Interviewer: This site mixes greasy helical surfaces with charged side chains and loops. How does a small helical binder cover the hydrocarbon without stranding polar groups? The target is a cytidylate kinase-like family protein from Eubacteriales.

Target sequence: MFKSGGTYMDKQILIALGRTCGSGGHVIAERIAEHFGISLYDKNILKHIADENNSDYEELVKYDEKKRNIFLSRKYNEHNASMEDVLAQMQADFIKEKAASGESFVVVGRCADVALHGNENLITIFVNAEDDARIKRIMTADKLSEKEAKVFIEKKDKQRRNYHDSHGVEGWGDATTYDICISSSYFGIEETADFLCAYIEKRMAKLK

Starting minibinder: NLEEFKEGLEELKEIAKEAKESKDEENIEEARSTYTPVYKIFRSSENTEEAKKIFKQIQGIVIVIAELYEDVFDRVKNQ

Computed backbone of the complex, before any changes:
């Protein structure tokens, strides 16, 4: 009856989770983070970087007219690509710093699999789903037609692949570059998350 | 080298403030063109604890400047 519940509690849990658009990978990542009681890093990384920094950021943010500053949108060009590189480096450095501090966490995308490559505690996961399941999910979530959902998915997946390839050397979505690749279609999001938690627990029991 | 960090921080702060206050395209481009080389130099610099704190402040200012380029910021944020 007594659990050996300390086998993974002293070990750092580092999860890099990639996903295709419409697979439910982000929801799965949330469930994993909740299950282990660890941080989730996603689109909030740049905010975390800014918040950990001082009053200079907060003072400069006040110049936004209380709302978003949409008139500052610029056409993409070579200078903007250089800016993207700087922001990507910032996110990678943040991820590396948090891992080096001993923090346990799940990161969704952001080339976290590349940023943490070679870390003994790292577990890399890729979540996919069947095309019809992804299309249906996006149709509902974004209120799109089937044709629109297909275009949206293709665009998002291409953007994620291009980002990963531009800022890393690993194959995005390639089964040979992740510790486990899984489809959420067969069991649904909740059971897929439960399975992945069990996989992680088993991996943690084997780490020294 | 710490003095260079402090000088770089103040320069970026002024450029970012001017870009946000004026919202002039030339000032915004100056902010972008200034922070890229400054960030890369400081990222590769010595990692004393005090220098790391100043670099973190520079990171915050760089994010403010990057938010002026909404398309790029959103692309990175949503990956």
């Amino acid at each position: 009856m007594f659990k050996s519940g300390g086998t993974y509690m002293d070990k750092q849990i580092l999860i890099a989770l990639g996903r295709t658009c419409g697979s439910g990978g982000h929801v799965i990542a949330e469930r994993i983070a909740e299950h282990f009681g660890i941080s989730l890093y996603d689109k909030n990384i740049l905010k975390h970087i800014a918040d950990e920094n001082n009053s200079d950021y907060e003072e400069l943010v006040k110049y936004d007219e209380k709302k978003r500053n949409i008139f500052l949108s610029r056409k993409y060009n070579e200078h903007n690509a250089s800016m993207e590189d700087v922001l990507a480096q910032m996110q990678a450095d943040f991820i590396k710093e948090k891992a080096a501090s001993g923090e346990s966490f799940v990161v969704v995308g952001r080339c976290a699999d590349v940023a943490l490559h070679g870390n003994e505690n790292l577990i890399t996961i890729f979540v996919n789903a069947e095309d019809d399941a992804r299309i249906k999910r996006i149709m509902t979530a974004d209120k799109l037609s089937e044709k629109e959902a297909k275009v949206f998915i293709e665009k998002k997946d291409k953007q994620r692949r291009n980002y990963h390839d531009s800022h890393g050397v690993e194959g995005w979505g390639d089964a040979t570059t992740y510790d486990i690749c899984i489809s959420s279609s067969y069991f649904g999001i909740e059971e897929t998350a439960d399975f992945l938690c069990a996989y992680i627990e088993k991996r943690m029991a084997k780490l020294k | 080298n710490l003095e260079e960090f402090k000088e770089g921080l103040e320069e970026l702060k002024e450029i970012a403030k001017e870009a946000k206050e004026s919202k002039d395209e030339e000032n915004i481009e100056e902010a972008r063109s200034t922070y890229t080389p400054v960030y890369k130099i400081f990222r590769s610099s010595e990692n004393t604890e005090e220098a790391k704190k100043i670099f973190k402040q520079i990171q915050g200012i760089v994010i403010v400047i990057a938010e002026l380029y909404e398309d790029v910021f959103d692309r990175v944020k949503n990956q």

Designer: It needs matching shape and chemistry. At the start, the binder's third helix lies against target Leu46, Ile49 and Met90, its second meets target Met83 and Val86, and its tail reaches target Arg19 and Arg110. All structures and effects here come from prediction, not measurement, and real binding may differ. Each design is compared with the reference, the best one so far.

Interviewer: What does Q79W do at the binder's C-terminus?

Designer: It is predicted to be helpful, and this design becomes the reference. Gln79 touches target Tyr163 and makes backbone hydrogen bonds with target Arg19 and Arg110. Trp79 keeps these and also rests against target Glu84, Ala88 and Arg110, while binder Asn78 gains hydrogen bonds to target Arg19 and Lys156. The broad indole probably fills space that glutamine leaves open.

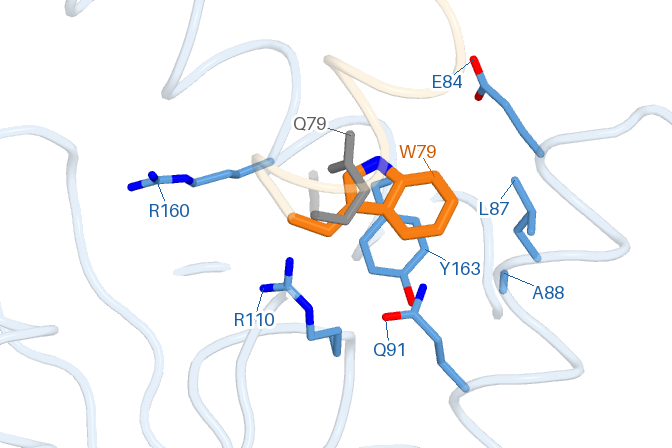
Q79W among target Glu84, Ala88, Arg110 and Tyr163, with the old side chain gray, the new one orange and target residues blue. The close-ups each come from a single predicted structure, whose polar contacts are dashed; a bond that most other predictions lack is treated as absent in the text.

Interviewer: And E11I in the first helix, together with W79N?

Designer: The modelled interface deteriorates, so both are dropped. In the reference, Glu11 hydrogen-bonds to target Ser73 and the backbone of Leu72, which isoleucine's side chain cannot do, and asparagine lacks Trp79's large face. Either loss could matter, but the model cannot place this binder reliably, so the new contacts are unknown.

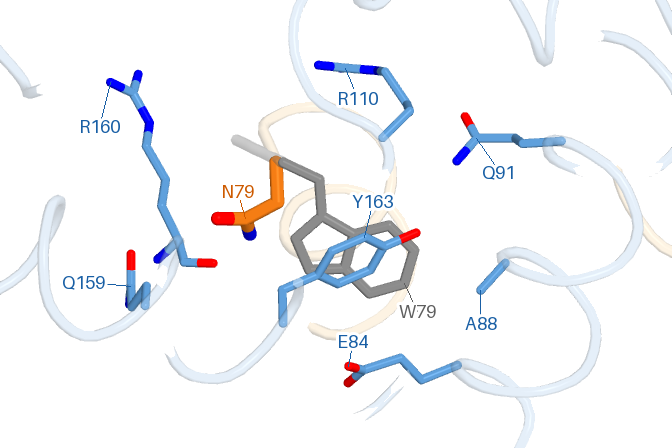
W79N, with target Glu84, Ala88, Arg110 and Tyr163.

Interviewer: What about I15Y in the first helix with K56P in the third?

Designer: The pair is predicted to be harmful and is not kept. Ile15 leans on target Arg68, whereas Tyr15 finds no lasting partner. Lys56 touches target Asn53, hydrogen-bonds to Asn54 and forms a salt bridge with Glu97; Pro56 only grazes target Glu52. Proline removes the charge and may strain the helix, though either mutation could be responsible.

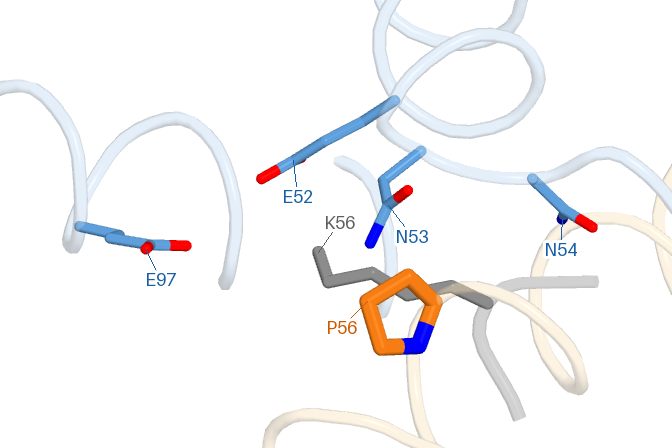
K56P beside target Glu52, Asn53, Asn54 and Glu97.

Interviewer: How do E18P and G60I fare in those same helices?

Designer: This design is predicted to bind more weakly, and the reference stands. Pro18 gives up Glu18's salt bridge to target Arg68 and merely brushes Glu65. Ile60 reaches target Ala50, Asn53, Asp56 and Tyr57, where glycine made little contact. The lost bridge or a proline-distorted helix may outweigh that added surface, or the isoleucine may itself crowd the site.

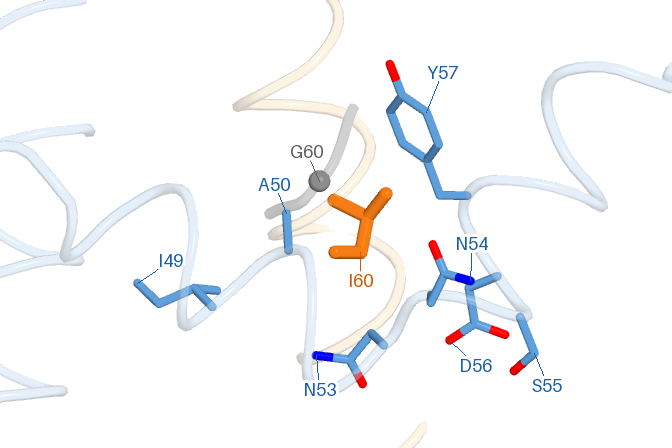
G60I near target Ala50, Asn53, Asp56 and Tyr57.

Interviewer: What happens when E14R is combined with I63S?

Designer: The combination is predicted to be severely damaging and is discarded. Ile63 normally nestles among target Leu46, Ile49, Ala50 and Met90, a hydrophobic patch that small, polar serine would cover poorly. Glu14, against target Tyr63 and Glu65, also has its charge reversed. No dependable binding arrangement emerges, and the mutations cannot be judged separately.

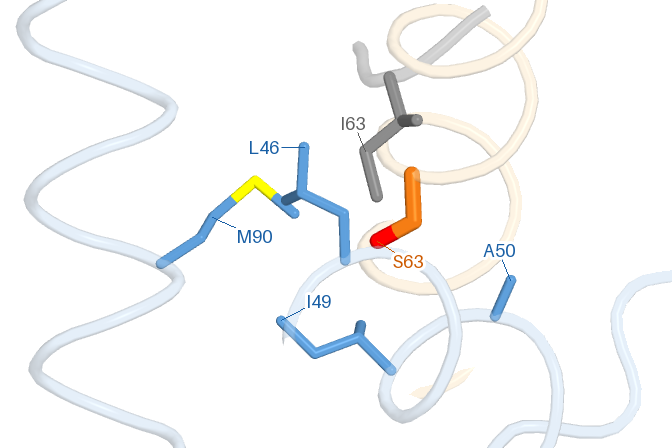
I63S facing target Leu46, Ile49, Ala50 and Met90.

Interviewer: In the second helix, what comes of R32A with T36R?

Designer: The modelled interface improves, and both mutations join Trp79 in the reference. The contacts don't explain it: Ala32 loses Arg32's contact with target Met83, and Arg36 keeps Thr36's contact with target Ala81 but not Val86. Moving a bulky charge one turn along, away from methionine, may help, but neither mutation is isolated.

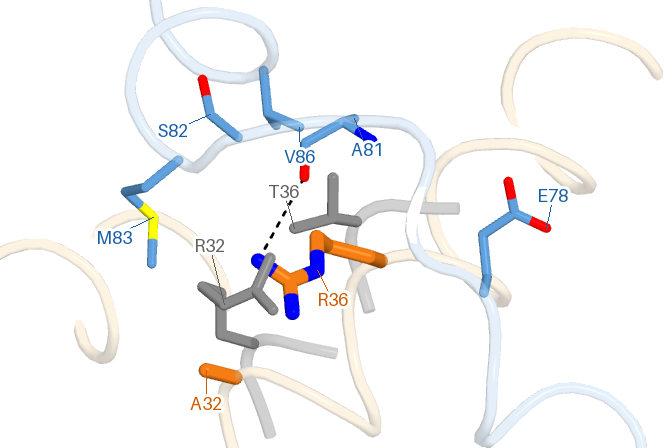
R32A and T36R, with target Glu78, Ala81, Met83 and Val86.

Interviewer: And P37I, next door?

Designer: It is predicted to bind much more tightly and is carried forward. Pro37 only skims target Tyr76, while Ile37 settles among target Leu72, Ser73, Tyr76 and Glu78. The binder repositions: its Glu4 gains a hydrogen bond to target Tyr76 and its Glu7 meets target Leu72, while its Tyr39 leaves target Val86 and Met90. Isoleucine probably supplies a hydrophobic anchor, and restoring the backbone NH may steady the helix.

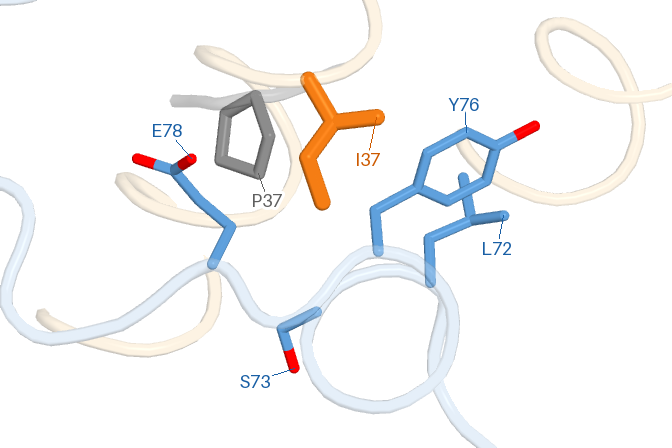
P37I with target Leu72, Ser73, Tyr76 and Glu78, the old binder overlaid on the new pose.

Interviewer: What does K13R do in the first helix?

Designer: It is predicted to be harmless, with no real gain, so lysine stays. Lys13 lies along target Leu60 and Tyr63, whereas Arg13 has only glancing contact with target Glu59, Leu60 and Asp64. That lysine contact seems to contribute little.

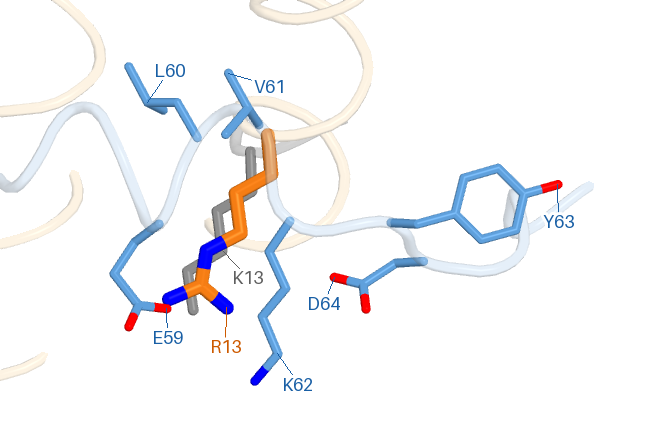
K13R near target Glu59, Leu60, Tyr63 and Asp64.

Interviewer: What about I41V in the second helix?

Designer: The modelled interface is essentially unchanged, and so is the reference. Ile41 just reaches target Tyr76, and the shorter valine makes no consistent contact. There is apparently little to lose at this fringe.

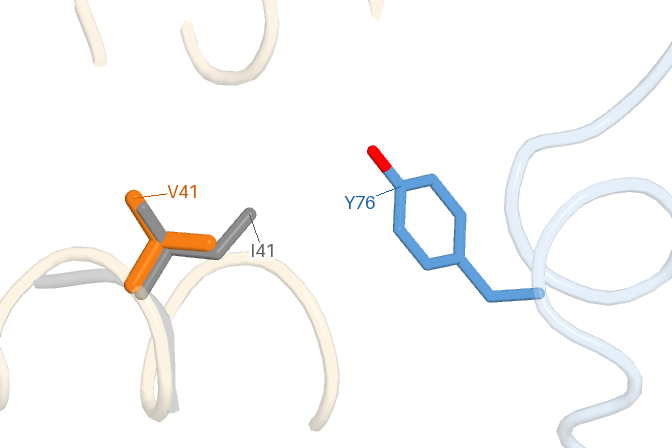
I41V beside target Tyr76.

Interviewer: And E7D in the first helix with I61V in the third?

Designer: Both together are predicted to be tolerated, but are not adopted. Asp7 loses Glu7's contact with target Leu72 and its salt bridge to Lys75. Binder Glu4 pairs with that lysine instead, which may compensate. Position 61 goes from no regular contact to a faint one with target Leu60.

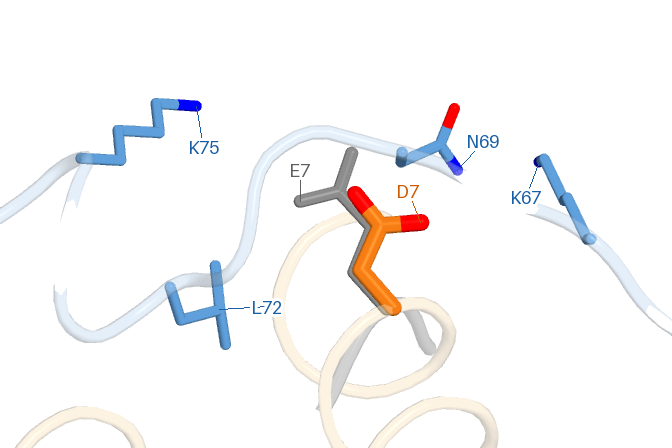
E7D with target Leu72 and Lys75.

Interviewer: How does V38S fare in the second helix?

Designer: The prediction is neutral, so valine remains. Both side chains only brush target Leu72, which may be why a polar group is accepted here. Nearby, binder Ile37 loses contact with target Ser73, and binder Ser33 gains a hydrogen bond to the backbone of target Asn80.

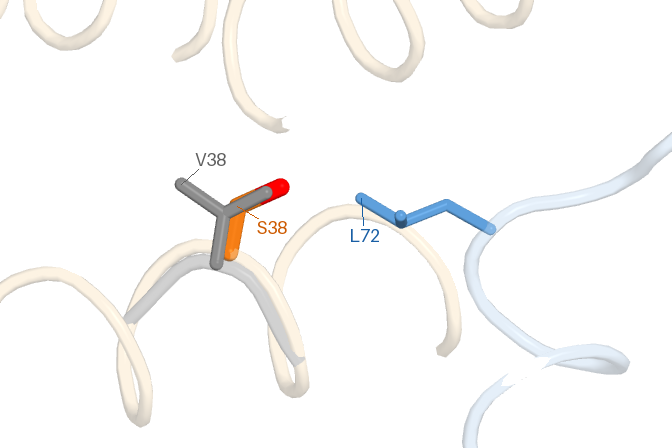
V38S next to target Leu72.

Interviewer: What about E14D in the first helix?

Designer: It is predicted to be harmless, without displacing the reference. Glu14 now rests on target Arg68, and the shorter Asp14 only skirts Lys67 and Arg68. Keeping a negative charge near these basic residues may be enough, although this doesn't show that the earlier arginine caused that design's failure.

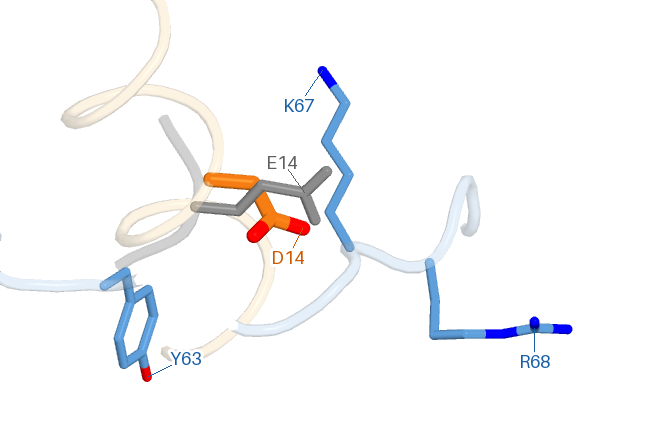
E14D near target Lys67 and Arg68.

Interviewer: And Q57I in the third helix?

Designer: Predicted binding stays about level, and glutamine is retained. Ile57 gives up Gln57's contact with target Leu60 and sits loosely by target Asn53 and Ser55, polar neighbours that offer it little. Binder Ile61 picks up the leucine, perhaps offsetting the loss.

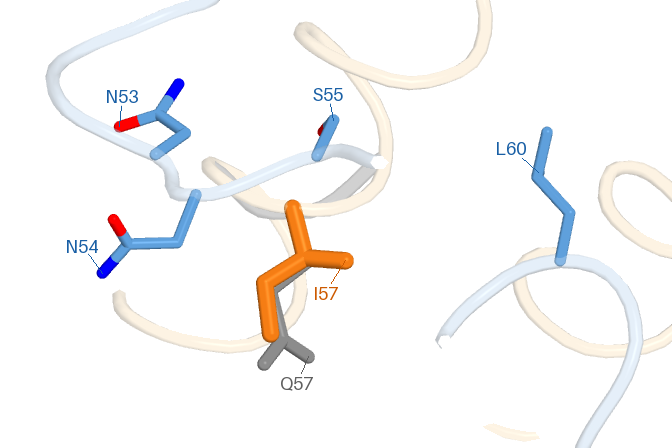
Q57I with target Asn53, Ser55 and Leu60.

Interviewer: What does R75M do in the fourth helix?

Designer: It is predicted to be tolerated, with no advantage, so it is left out. Arg75 forms a salt bridge with target Glu84 and touches Gln159; Met75 simply lies against Glu84. The bridge from binder Arg43 to target Asp93 also disappears. Such ion pairs may add little because water competes for the charges.

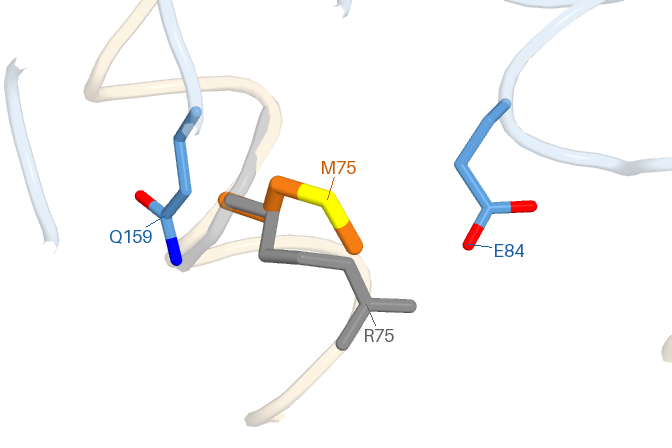
R75M beside target Glu84 and Gln159.

Interviewer: And Y35F in the second helix?

Designer: The modelled interface deteriorates sharply, so tyrosine stays. Tyr35 covers target Val86 and Met90, while Phe35 sits on Met83 and Val86. The binder moves, separating its Glu4 from target Tyr76 and its Glu7 from target Leu72. The hydroxyl may help set the binder's position, but it shows no hydrogen bond to the target, so the cause is uncertain.

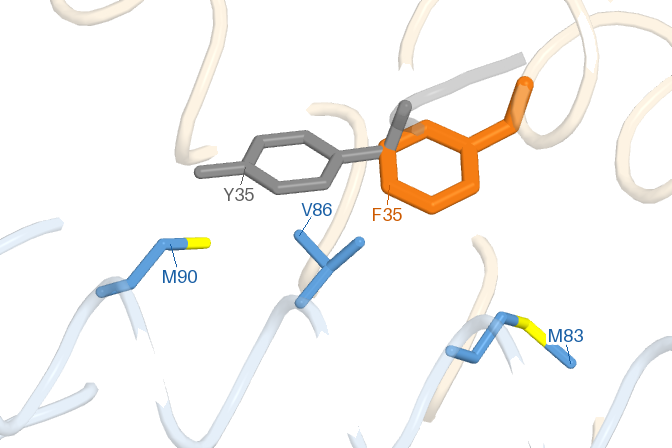
Y35F against target Met83, Val86 and Met90.

Interviewer: What comes of K20P in the first helix with E30Q in the second?

Designer: The pair is predicted to make little difference and is not taken up. Lys20 hardly reaches target Val61, so proline forfeits little contact. Gln30 preserves Glu30's contact with target Phe71 and its hydrogen bond to Ser73, suggesting that the charge is dispensable.

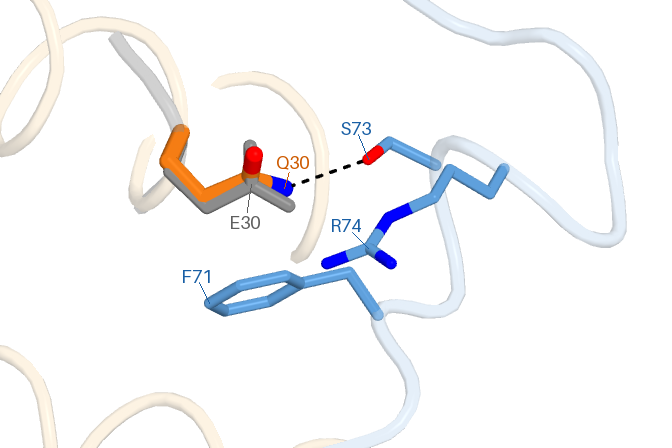
E30Q with target Phe71 and Ser73.

Interviewer: Which design comes out best overall?

Designer: The one carrying R32A, T36R, P37I and Q79W. It is predicted to bind far more tightly than the start, with a confidently modelled interface. Here Ala32 fits against target Ala81, Ser82 and Met83, and Arg36 forms a salt bridge with target Glu78.

Final sequence: NLEEFKEGLEELKEIAKEAKESKDEENIEEAASTYRIVYKIFRSSENTEEAKKIFKQIQGIVIVIAELYEDVFDRVKNW

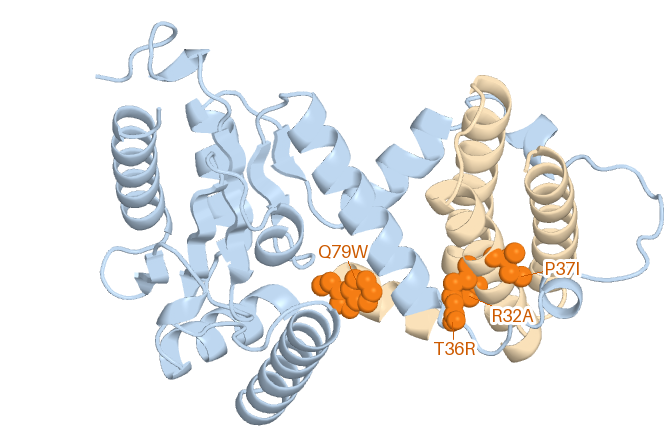
The whole final complex, with the target pale blue, the binder pale orange and the side chains that differ from the start as orange spheres.

Interviewer: So what does this target want from a binder?

Designer: The predictions favor well-fitted hydrophobic and aromatic anchors. Single mutations support isoleucine at binder position 37 against target Leu72 and Tyr76, tryptophan at 79 against target Ala88 and Tyr163, and tyrosine at 35 over target Val86 and Met90.

Paired mutations give less certain support for small Ala32 with long, basic Arg36, for hydrophobic Ile63 against target Leu46 and Ile49, and for hydrogen-bonding Glu11. Binder positions 7, 13, 30, 38, 41, 57, 61 and 75 accept the substitutions tried.

The predictions argue against proline at 37, phenylalanine at 35 and, more tentatively, small polar residues at 63 or 79 and prolines replacing salt-bridging helix residues.